A histidine near the end of the target's chain stood out in an otherwise spare helical site, rich in alanine, serine and threonine. The target was bacterial small ribosomal subunit protein bS20, and the binder was a nanobody (VHH).

Target sequence: MANIKQQKKRIRLAEKQRLRNRHAKSSIKTLFKRLEAQVADGQTDEAARTATFLTSRIDKAAAKGVLHKNNAAHKKSRVAHTLARLSA

Starting nanobody: EVQLVESGGGLVQAGGSLRLSCAASGFIFRWYPMGWYRQAPGKQRVVVASIGIDGNTDYANSVKGRFTISRDNAKNTVYLQMNSLKPEDTAVYYCARLIVSRRGLETSWGQGTQVTVSS

A model of the two together, with the target as the first chain:
Amino acid sequence: MANIKQQKKRIRLAEKQRLRNRHAKSSIKTLFKRLEAQVADGQTDEAARTATFLTSRIDKAAAKGVLHKNNAAHKKSRVAHTLARLSA
Amino acid sequence: EVQLVESGGGLVQAGGSLRLSCAASGFIFRWYPMGWYRQAPGKQRVVVASIGIDGNTDYANSVKGRFTISRDNAKNTVYLQMNSLKPEDTAVYYCARLIVSRRGLETSWGQGTQVTVSS
């Protein structure tokens, strides 16, 4: 008896988490596109702010298990490389 | 104190190869992305390659397919294998530790190693 209600609750919670994970990954993708555009346009101050925000979102996603640690490390290394194009 | 010591530069003919090494000390090497930059005479220092803590790589378009960055965490060393060298690759090459901060990218530099490619 109690297992059926608990199973239904688990299903609803799993669906809610799946949607949050998809939104988090989509936000990270959008921020990378914004960062790349800002760097291409030479927008140094905007790029630094975007990179800081993006790094925070990547770290939060890793902490919540949305991203595997290796994937998060890969994404942060890409942020560094993208910013490096400005430092010339 | 952070130290980055580049080696392996020299004079080479166009089409030739060189392997640069960067010995790192004074920090926990495996925790940081690393990069190679170059500065040609009269020009700004620009990134040519970077490598993440997980070993993923990224390259400037001008060197893709010719240069390969790698790292050896056991030896605290980052490498740049440079193949099919062109006179345009002539520059001082710098090893760099990369940190993303609130102000953007913070870099620590080595002293550089000269690469000269003759035609």

Every structure and binding outcome here came from prediction, and none was measured. Residues were numbered sequentially along each chain, not by an antibody scheme.

That histidine, target H81, began hydrogen-bonded to binder S50 and flanked by binder V47 and D58. CDR2 also reached target A73 and H74, while L98, V100 and L105 of CDR3 covered a nonpolar patch formed by target A51, V79, A80, L83 and A84. Each candidate was compared with the working design, meaning the best sequence up to that point.

## Candidate 1: L98I

Introduced into the starting design, L98I produced a predicted loss in binding. The CDR3 leucine had rested against target A80, and with isoleucine the complex could not be modelled reliably. Isoleucine is just as nonpolar but branches nearer the backbone, so shape may have been the difficulty. Leucine stayed.

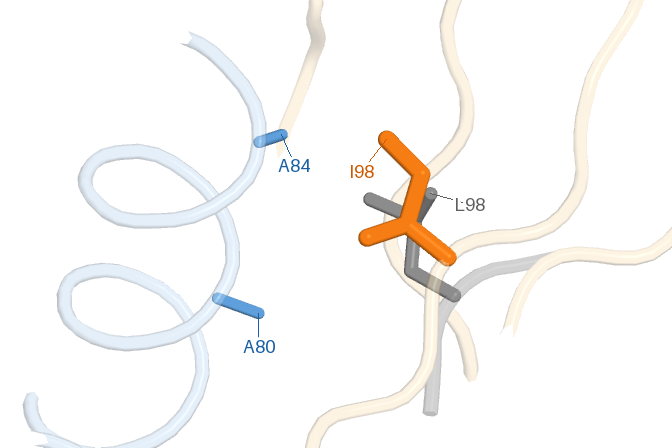
L98I beside target A80 and A84, with the old side chain in gray, the new one in orange and target residues in blue. These views use one predicted model apiece and draw its polar contacts as dashes; the text follows the consensus of the predictions, so the two can differ.

## Candidate 2: L105D

Predicted affinity following L105D turned out lower. In CDR3, L105 had covered target A80, L83 and A84, whose side chains offer a charge no partner. The variant had no dependable pose, but the cost of burying a carboxylate there was a plausible cause. The edit was dropped.

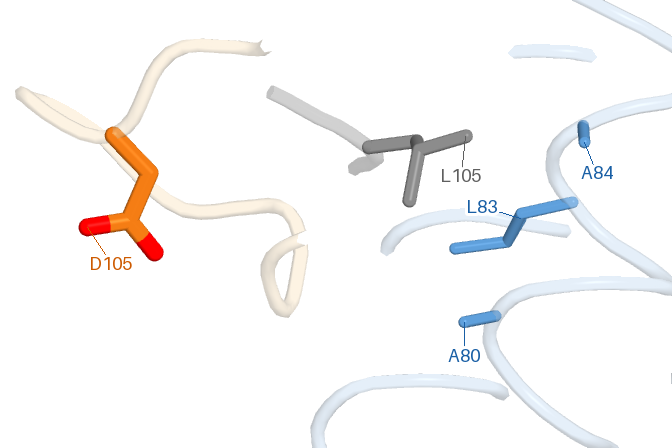
L105D laid onto the earlier design's pose, with target A80, L83 and A84.

## Candidate 3: N56Y

Variant N56Y was modelled as a binder about equivalent to the working design. The CDR2 asparagine had both touched and hydrogen-bonded to target H74. Tyrosine kept only the packing, and framework residues Q44 and V46 no longer leaned on target A88. The broader ring may have offset those losses, but it was not carried forward.

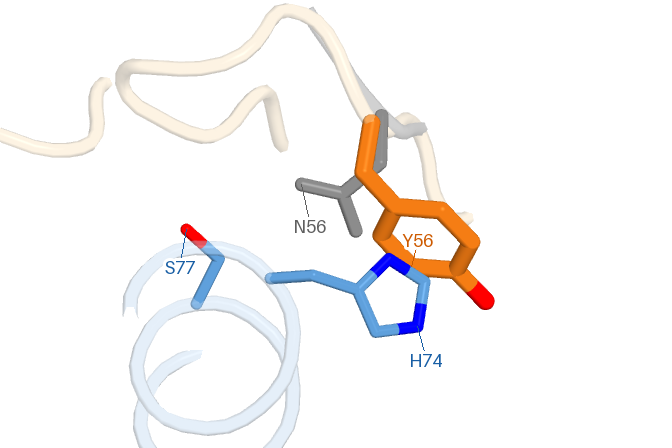
N56Y near target H74 and S77.

## Candidate 4: L105E

In the working design, L105E produced a loss in computed binding. Leucine's contacts with target A80, L83 and A84 gave way to an uncertain pose. Glutamate reaches farther than aspartate yet also fell short, suggesting that this greasy patch disfavored an acid of either length. L105 was retained.

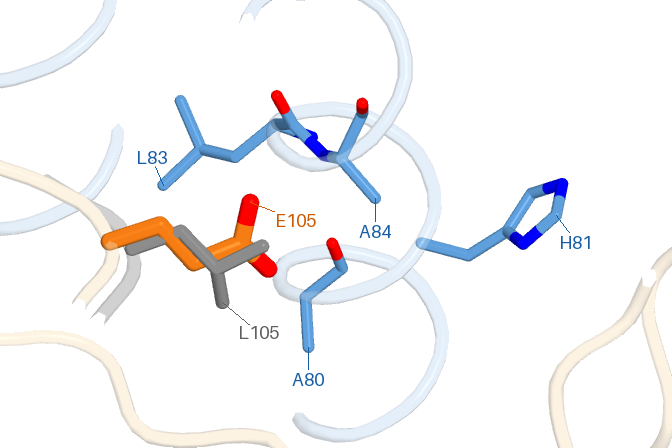
L105E laid onto the earlier design's pose, with target A80, H81, L83 and A84.

## Candidate 5: I53D

Modelled affinity following I53D came out higher. The CDR2 isoleucine had lain against target A73, whereas aspartate, in a shifted pose, sat against target H74 and S77 and hydrogen-bonded to both. Binder P33 now met target S77 and H81, and binder D58 gained a hydrogen bond to H81. In exchange, binder V47 left target H81 and A84, and binder N56 lost its packing against target H74.

Histidine and serine can both donate hydrogen bonds to a carboxylate, which probably helped settle the new arrangement. I53D entered the working design.

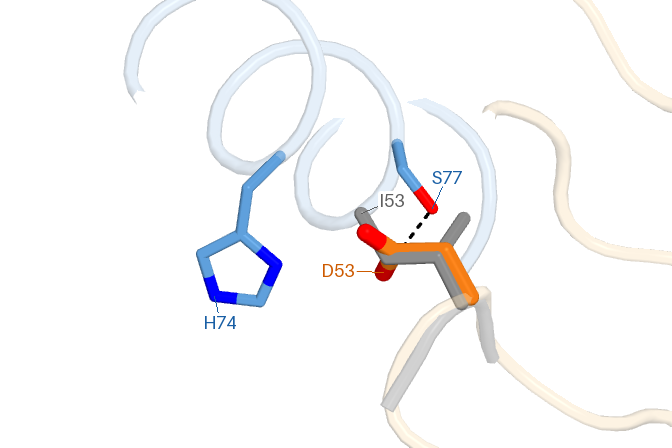
I53D with target H74 and S77, the old binder laid onto the new pose.

## Candidate 6: D53L

Variant D53L behaved in prediction as a compromised binder. Aspartate's hydrogen bonds to target H74 and S77 were replaced by a backbone bond to S77. Target H81 also lost its packing with binder P33 and its hydrogen bond with binder D58. With leucine and isoleucine both behind aspartate, this position appeared to favor polar pairing. D53 stayed.

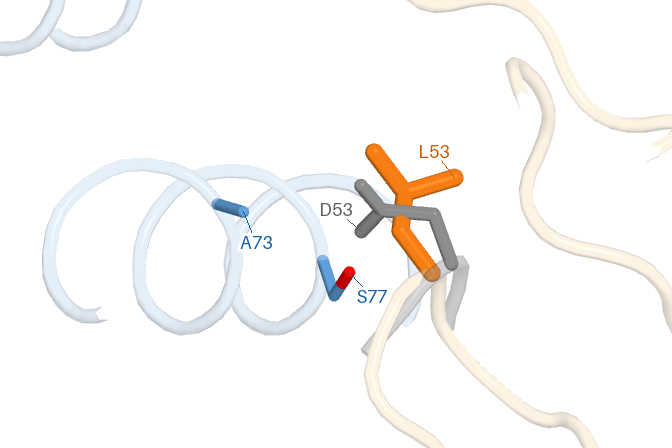
D53L with target A73 and S77, the old binder laid onto the new pose.

## Candidate 7: L98V

Introduced into the working design, L98V produced a large predicted loss in binding. By now L98 only grazed target A80 and A84, yet valine left no reliable pose. Such light contact did not explain the drop. Since valine and isoleucine both branch at the beta carbon, each may have disturbed the base of CDR3. Leucine was kept.

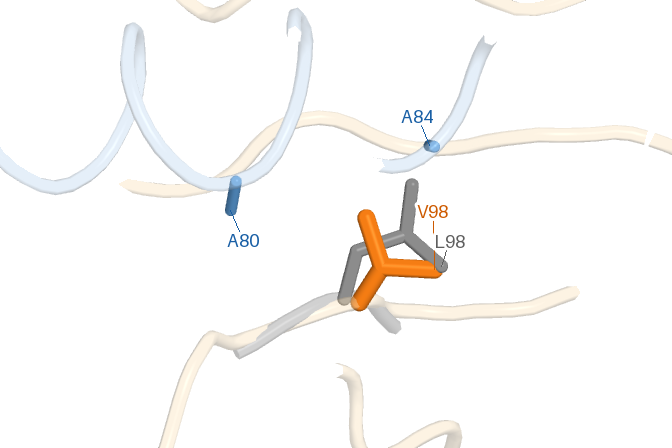
L98V beside target A80 and A84.

## Candidate 8: I99A

Computed affinity following I99A turned out much higher. This CDR3 position merely brushed target A80 before and after. Its neighbor V100 traded contact with target A51 for target K76, and binder D54 stopped resting on target H74. These shifts did not account for so large a gain, though shedding bulk may have let the loop settle more easily. I99A joined I53D in the working design.

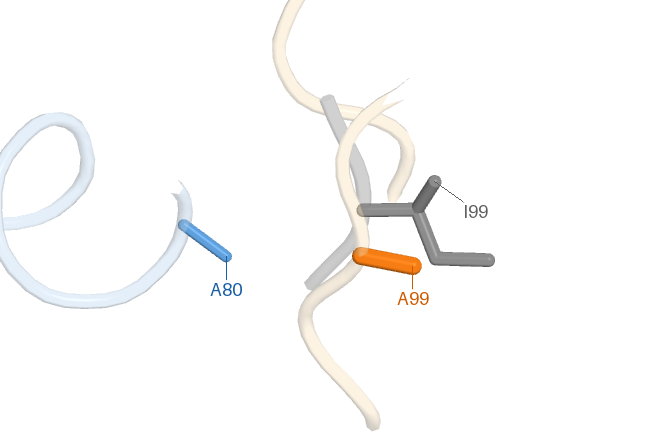
I99A beside target A80.

## Candidate 9: V100L

Variant V100L was modelled as a severely compromised binder. Leucine kept valine's contacts with target K76, V79 and A80 and added T55, while binder D54 returned to target H74. However, binder P33 came off target A80, and binder D58 lost its hydrogen bond to target H81. Leucine's shape may have bought local contact at the expense of the wider fit. Valine stayed.

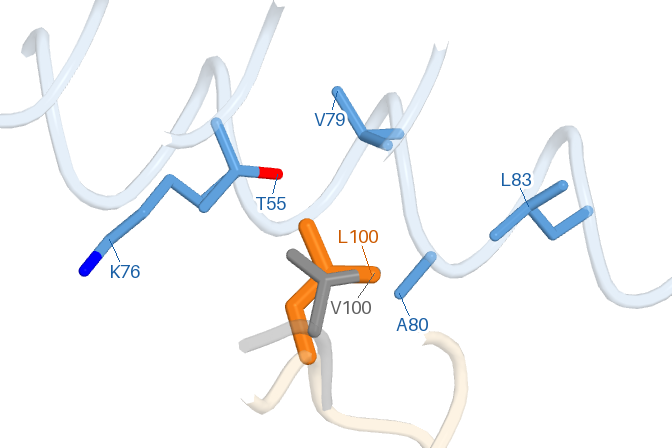
V100L among target T55, K76, V79, A80 and L83.

## Candidate 10: P33Q

Placed in the working design, P33Q produced a steep loss in predicted binding. The CDR1 proline had nestled against target S77, A80 and H81, and the glutamine variant could not be placed with confidence. A compact, rigid ring likely suited this close approach to the helix better than a long polar side chain. The edit was discarded.

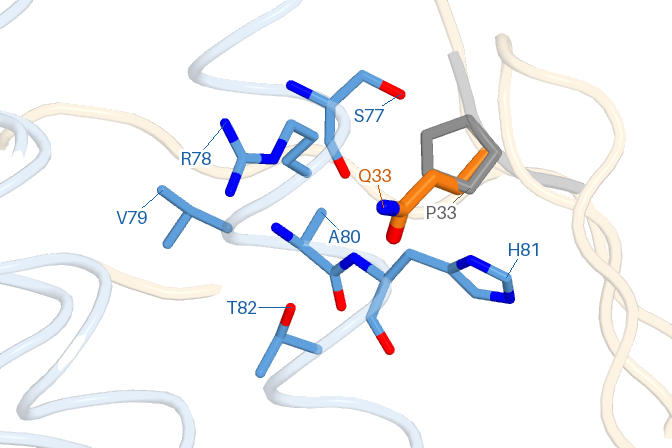
P33Q laid onto the earlier design's pose, with target residues S77 through T82.

## Candidate 11: R102H

Predicted affinity following R102H was essentially unchanged. In CDR3, R102 had made a backbone hydrogen bond to target T52, whereas histidine only skimmed T52 and T55. Neither that bond nor arginine's charge seemed essential. The working design kept R102.

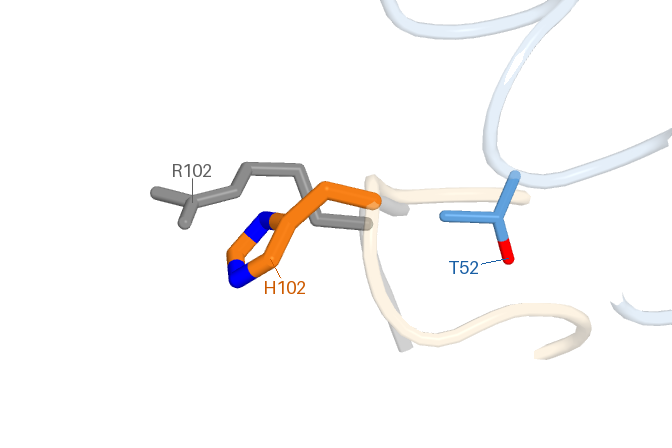
R102H near target T52.

## Candidate 12: G104R

Variant G104R behaved in the model as a far weaker binder. The CDR3 glycine had lightly touched target T52, and arginine found no lasting partner. Binder R103 gained a backbone hydrogen bond to T52, but binder P33 left target A80 and binder D58 lost its bond to target H81. The loop may have needed glycine's small size or unusual backbone freedom, and G104 stayed.

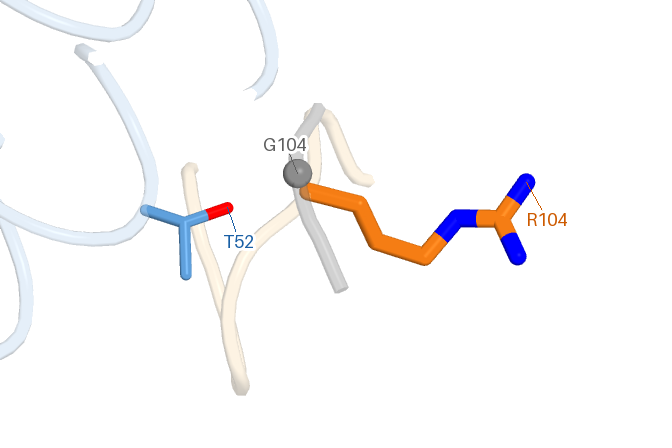
G104R near target T52.

## Candidate 13: I51V

Introduced into the working design, I51V produced no net change in predicted binding. Both residues made only glancing contact with target H81 from CDR2, so trimming a carbon probably altered little that the target encountered. The edit was not adopted.

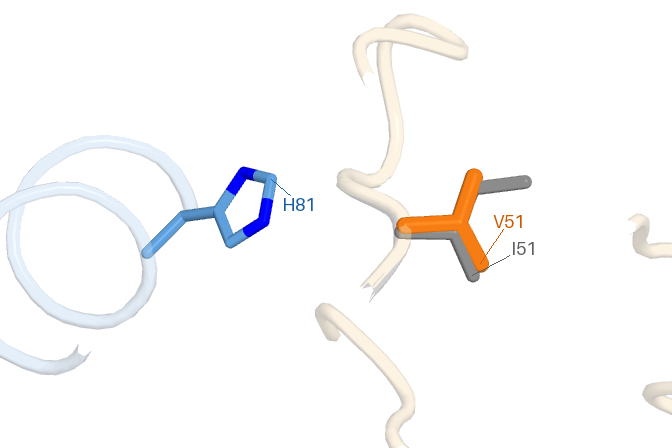
I51V near target H81.

## Candidate 14: G104N

Modelled affinity following G104N turned out much lower. Asparagine gave up glycine's faint touch on target T52 without forming a stable contact, and the hydrogen bond from binder D58 to target H81 again disappeared. A modest neutral side chain thus fared poorly just as a long charged one had, pointing to loop geometry more than charge. Glycine was retained.

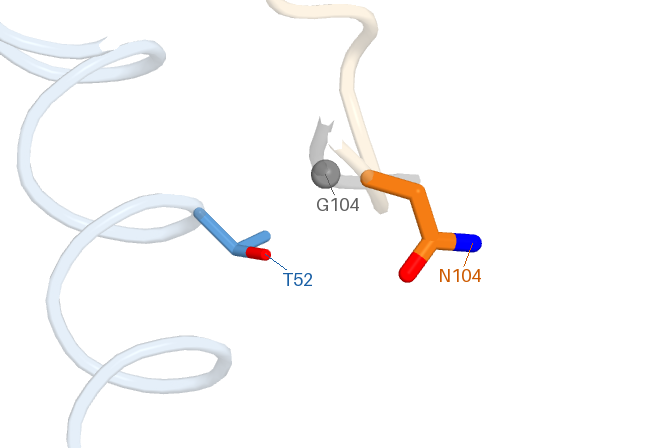
G104N near target T52.

## Candidate 15: S101N

Variant S101N was predicted to bind about as well as the working design. The CDR3 serine had skimmed target T55, and asparagine skimmed both T52 and T55. Neither polar side chain formed a hydrogen bond to the target, which may explain the tie. The working design was unchanged.

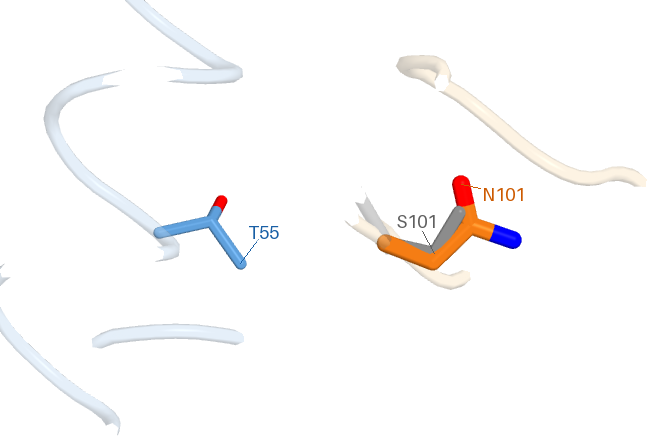
S101N near target T55.

## Candidate 16: S101G

In the working design, S101G produced a predicted gain in binding. Serine's slight contact with target T55 gave way to backbone hydrogen bonds from binder G101 and G104 to target T52. Binder V100 moved from target K76 back to A51, binder D54 regained target H74, and binder L105 drew away from target A80.

Glycine's flexibility probably let the main chain approach the threonine more closely. S101G was carried forward with I53D and I99A.

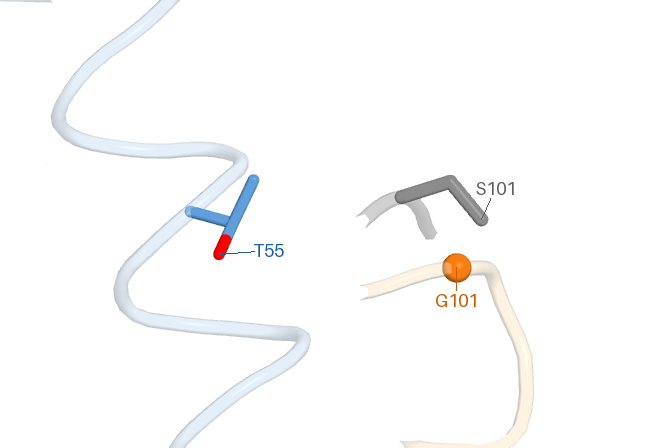
S101G near target T55.

## Candidate 17: G101D

Computed affinity following G101D came out lower. Aspartate only brushed target T55, and the backbone bonds from binder positions 101 and 104 to target T52 vanished. Binder V100 swung from target A51 to K76 and binder L105 returned to target A80, while framework V47 lost target A88. CDR3 had largely resumed its arrangement with serine, supporting the idea that a side chain here hindered the approach to T52. G101 stayed.

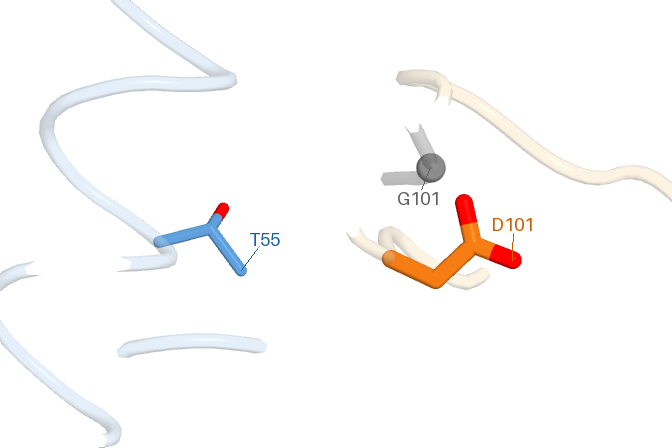
G101D near target T55.

## Candidate 18: V100I

Variant V100I was modelled as roughly equivalent in binding to the working design. Isoleucine preserved valine's contacts with target A51, T55, V79 and A80 and also reached L83. It shares valine's beta branch, which might explain why it was tolerated where leucine was not, although leucine was tried before S101G. Valine was kept.

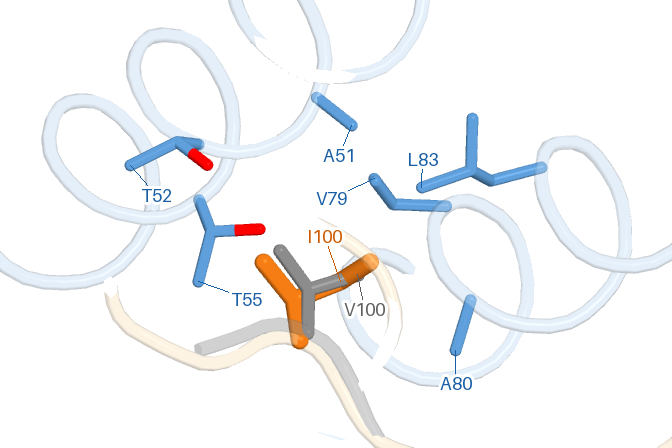
V100I among target A51, T52, T55, V79, A80 and L83.

## Candidate 19: D58N

Introduced into the working design, D58N left predicted binding about level. The CDR2 aspartate had hydrogen-bonded to target H81 and formed a salt bridge with target R85. Neutral asparagine kept only the hydrogen bond, suggesting that the salt bridge added little. D58 remained.

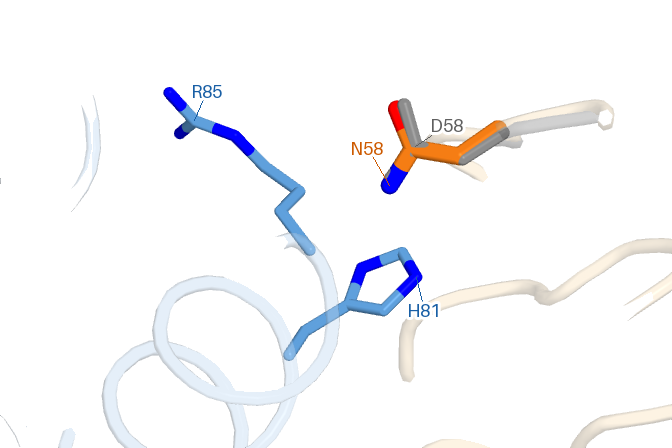
D58N with target H81 and R85.

## The resulting design

The best design carried I53D, I99A and S101G. It was predicted to bind far better than the start, and its interface was modelled with confidence.

Final sequence: EVQLVESGGGLVQAGGSLRLSCAASGFIFRWYPMGWYRQAPGKQRVVVASIGDDGNTDYANSVKGRFTISRDNAKNTVYLQMNSLKPEDTAVYYCARLAVGRRGLETSWGQGTQVTVSS

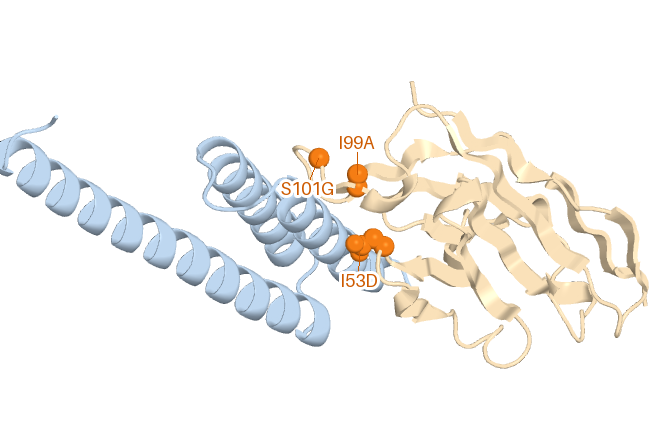
The whole final complex, with the target in pale blue, the binder in pale orange and the side chains that differ from the start as orange spheres.

## What the target favored

Around target H74, S77 and H81, the predictions favored short polar side chains from CDR2. Aspartate at binder position 53 bonded to H74 and S77 and outperformed isoleucine and leucine. Binder S50 and D58 bonded to target H81, with asparagine serving about equally at 58. The bond from 58 went missing in several poorer candidates, though no edit isolated its contribution. Alongside these, compact P33 of CDR1 lay against the helix and was strongly preferred to glutamine.

Over the nonpolar patch, the predictions favored hydrophobic side chains of particular shapes: valine or isoleucine at binder position 100, leucine at 105 against target L83 and A84, and leucine at 98, perhaps as support for the loop. Elsewhere in CDR3 they favored small residues, with alanine at 99 and glycines at 101 and 104, whose backbones bonded to target T52.

The choices to avoid, by these predictions, were acids at binder position 105, beta-branched residues at 98, isoleucine at 99, leucine at 100, greasy residues at 53, glutamine at 33 and side chains in place of either glycine. The substitutions tried at binder positions 51, 56 and 102 made little difference.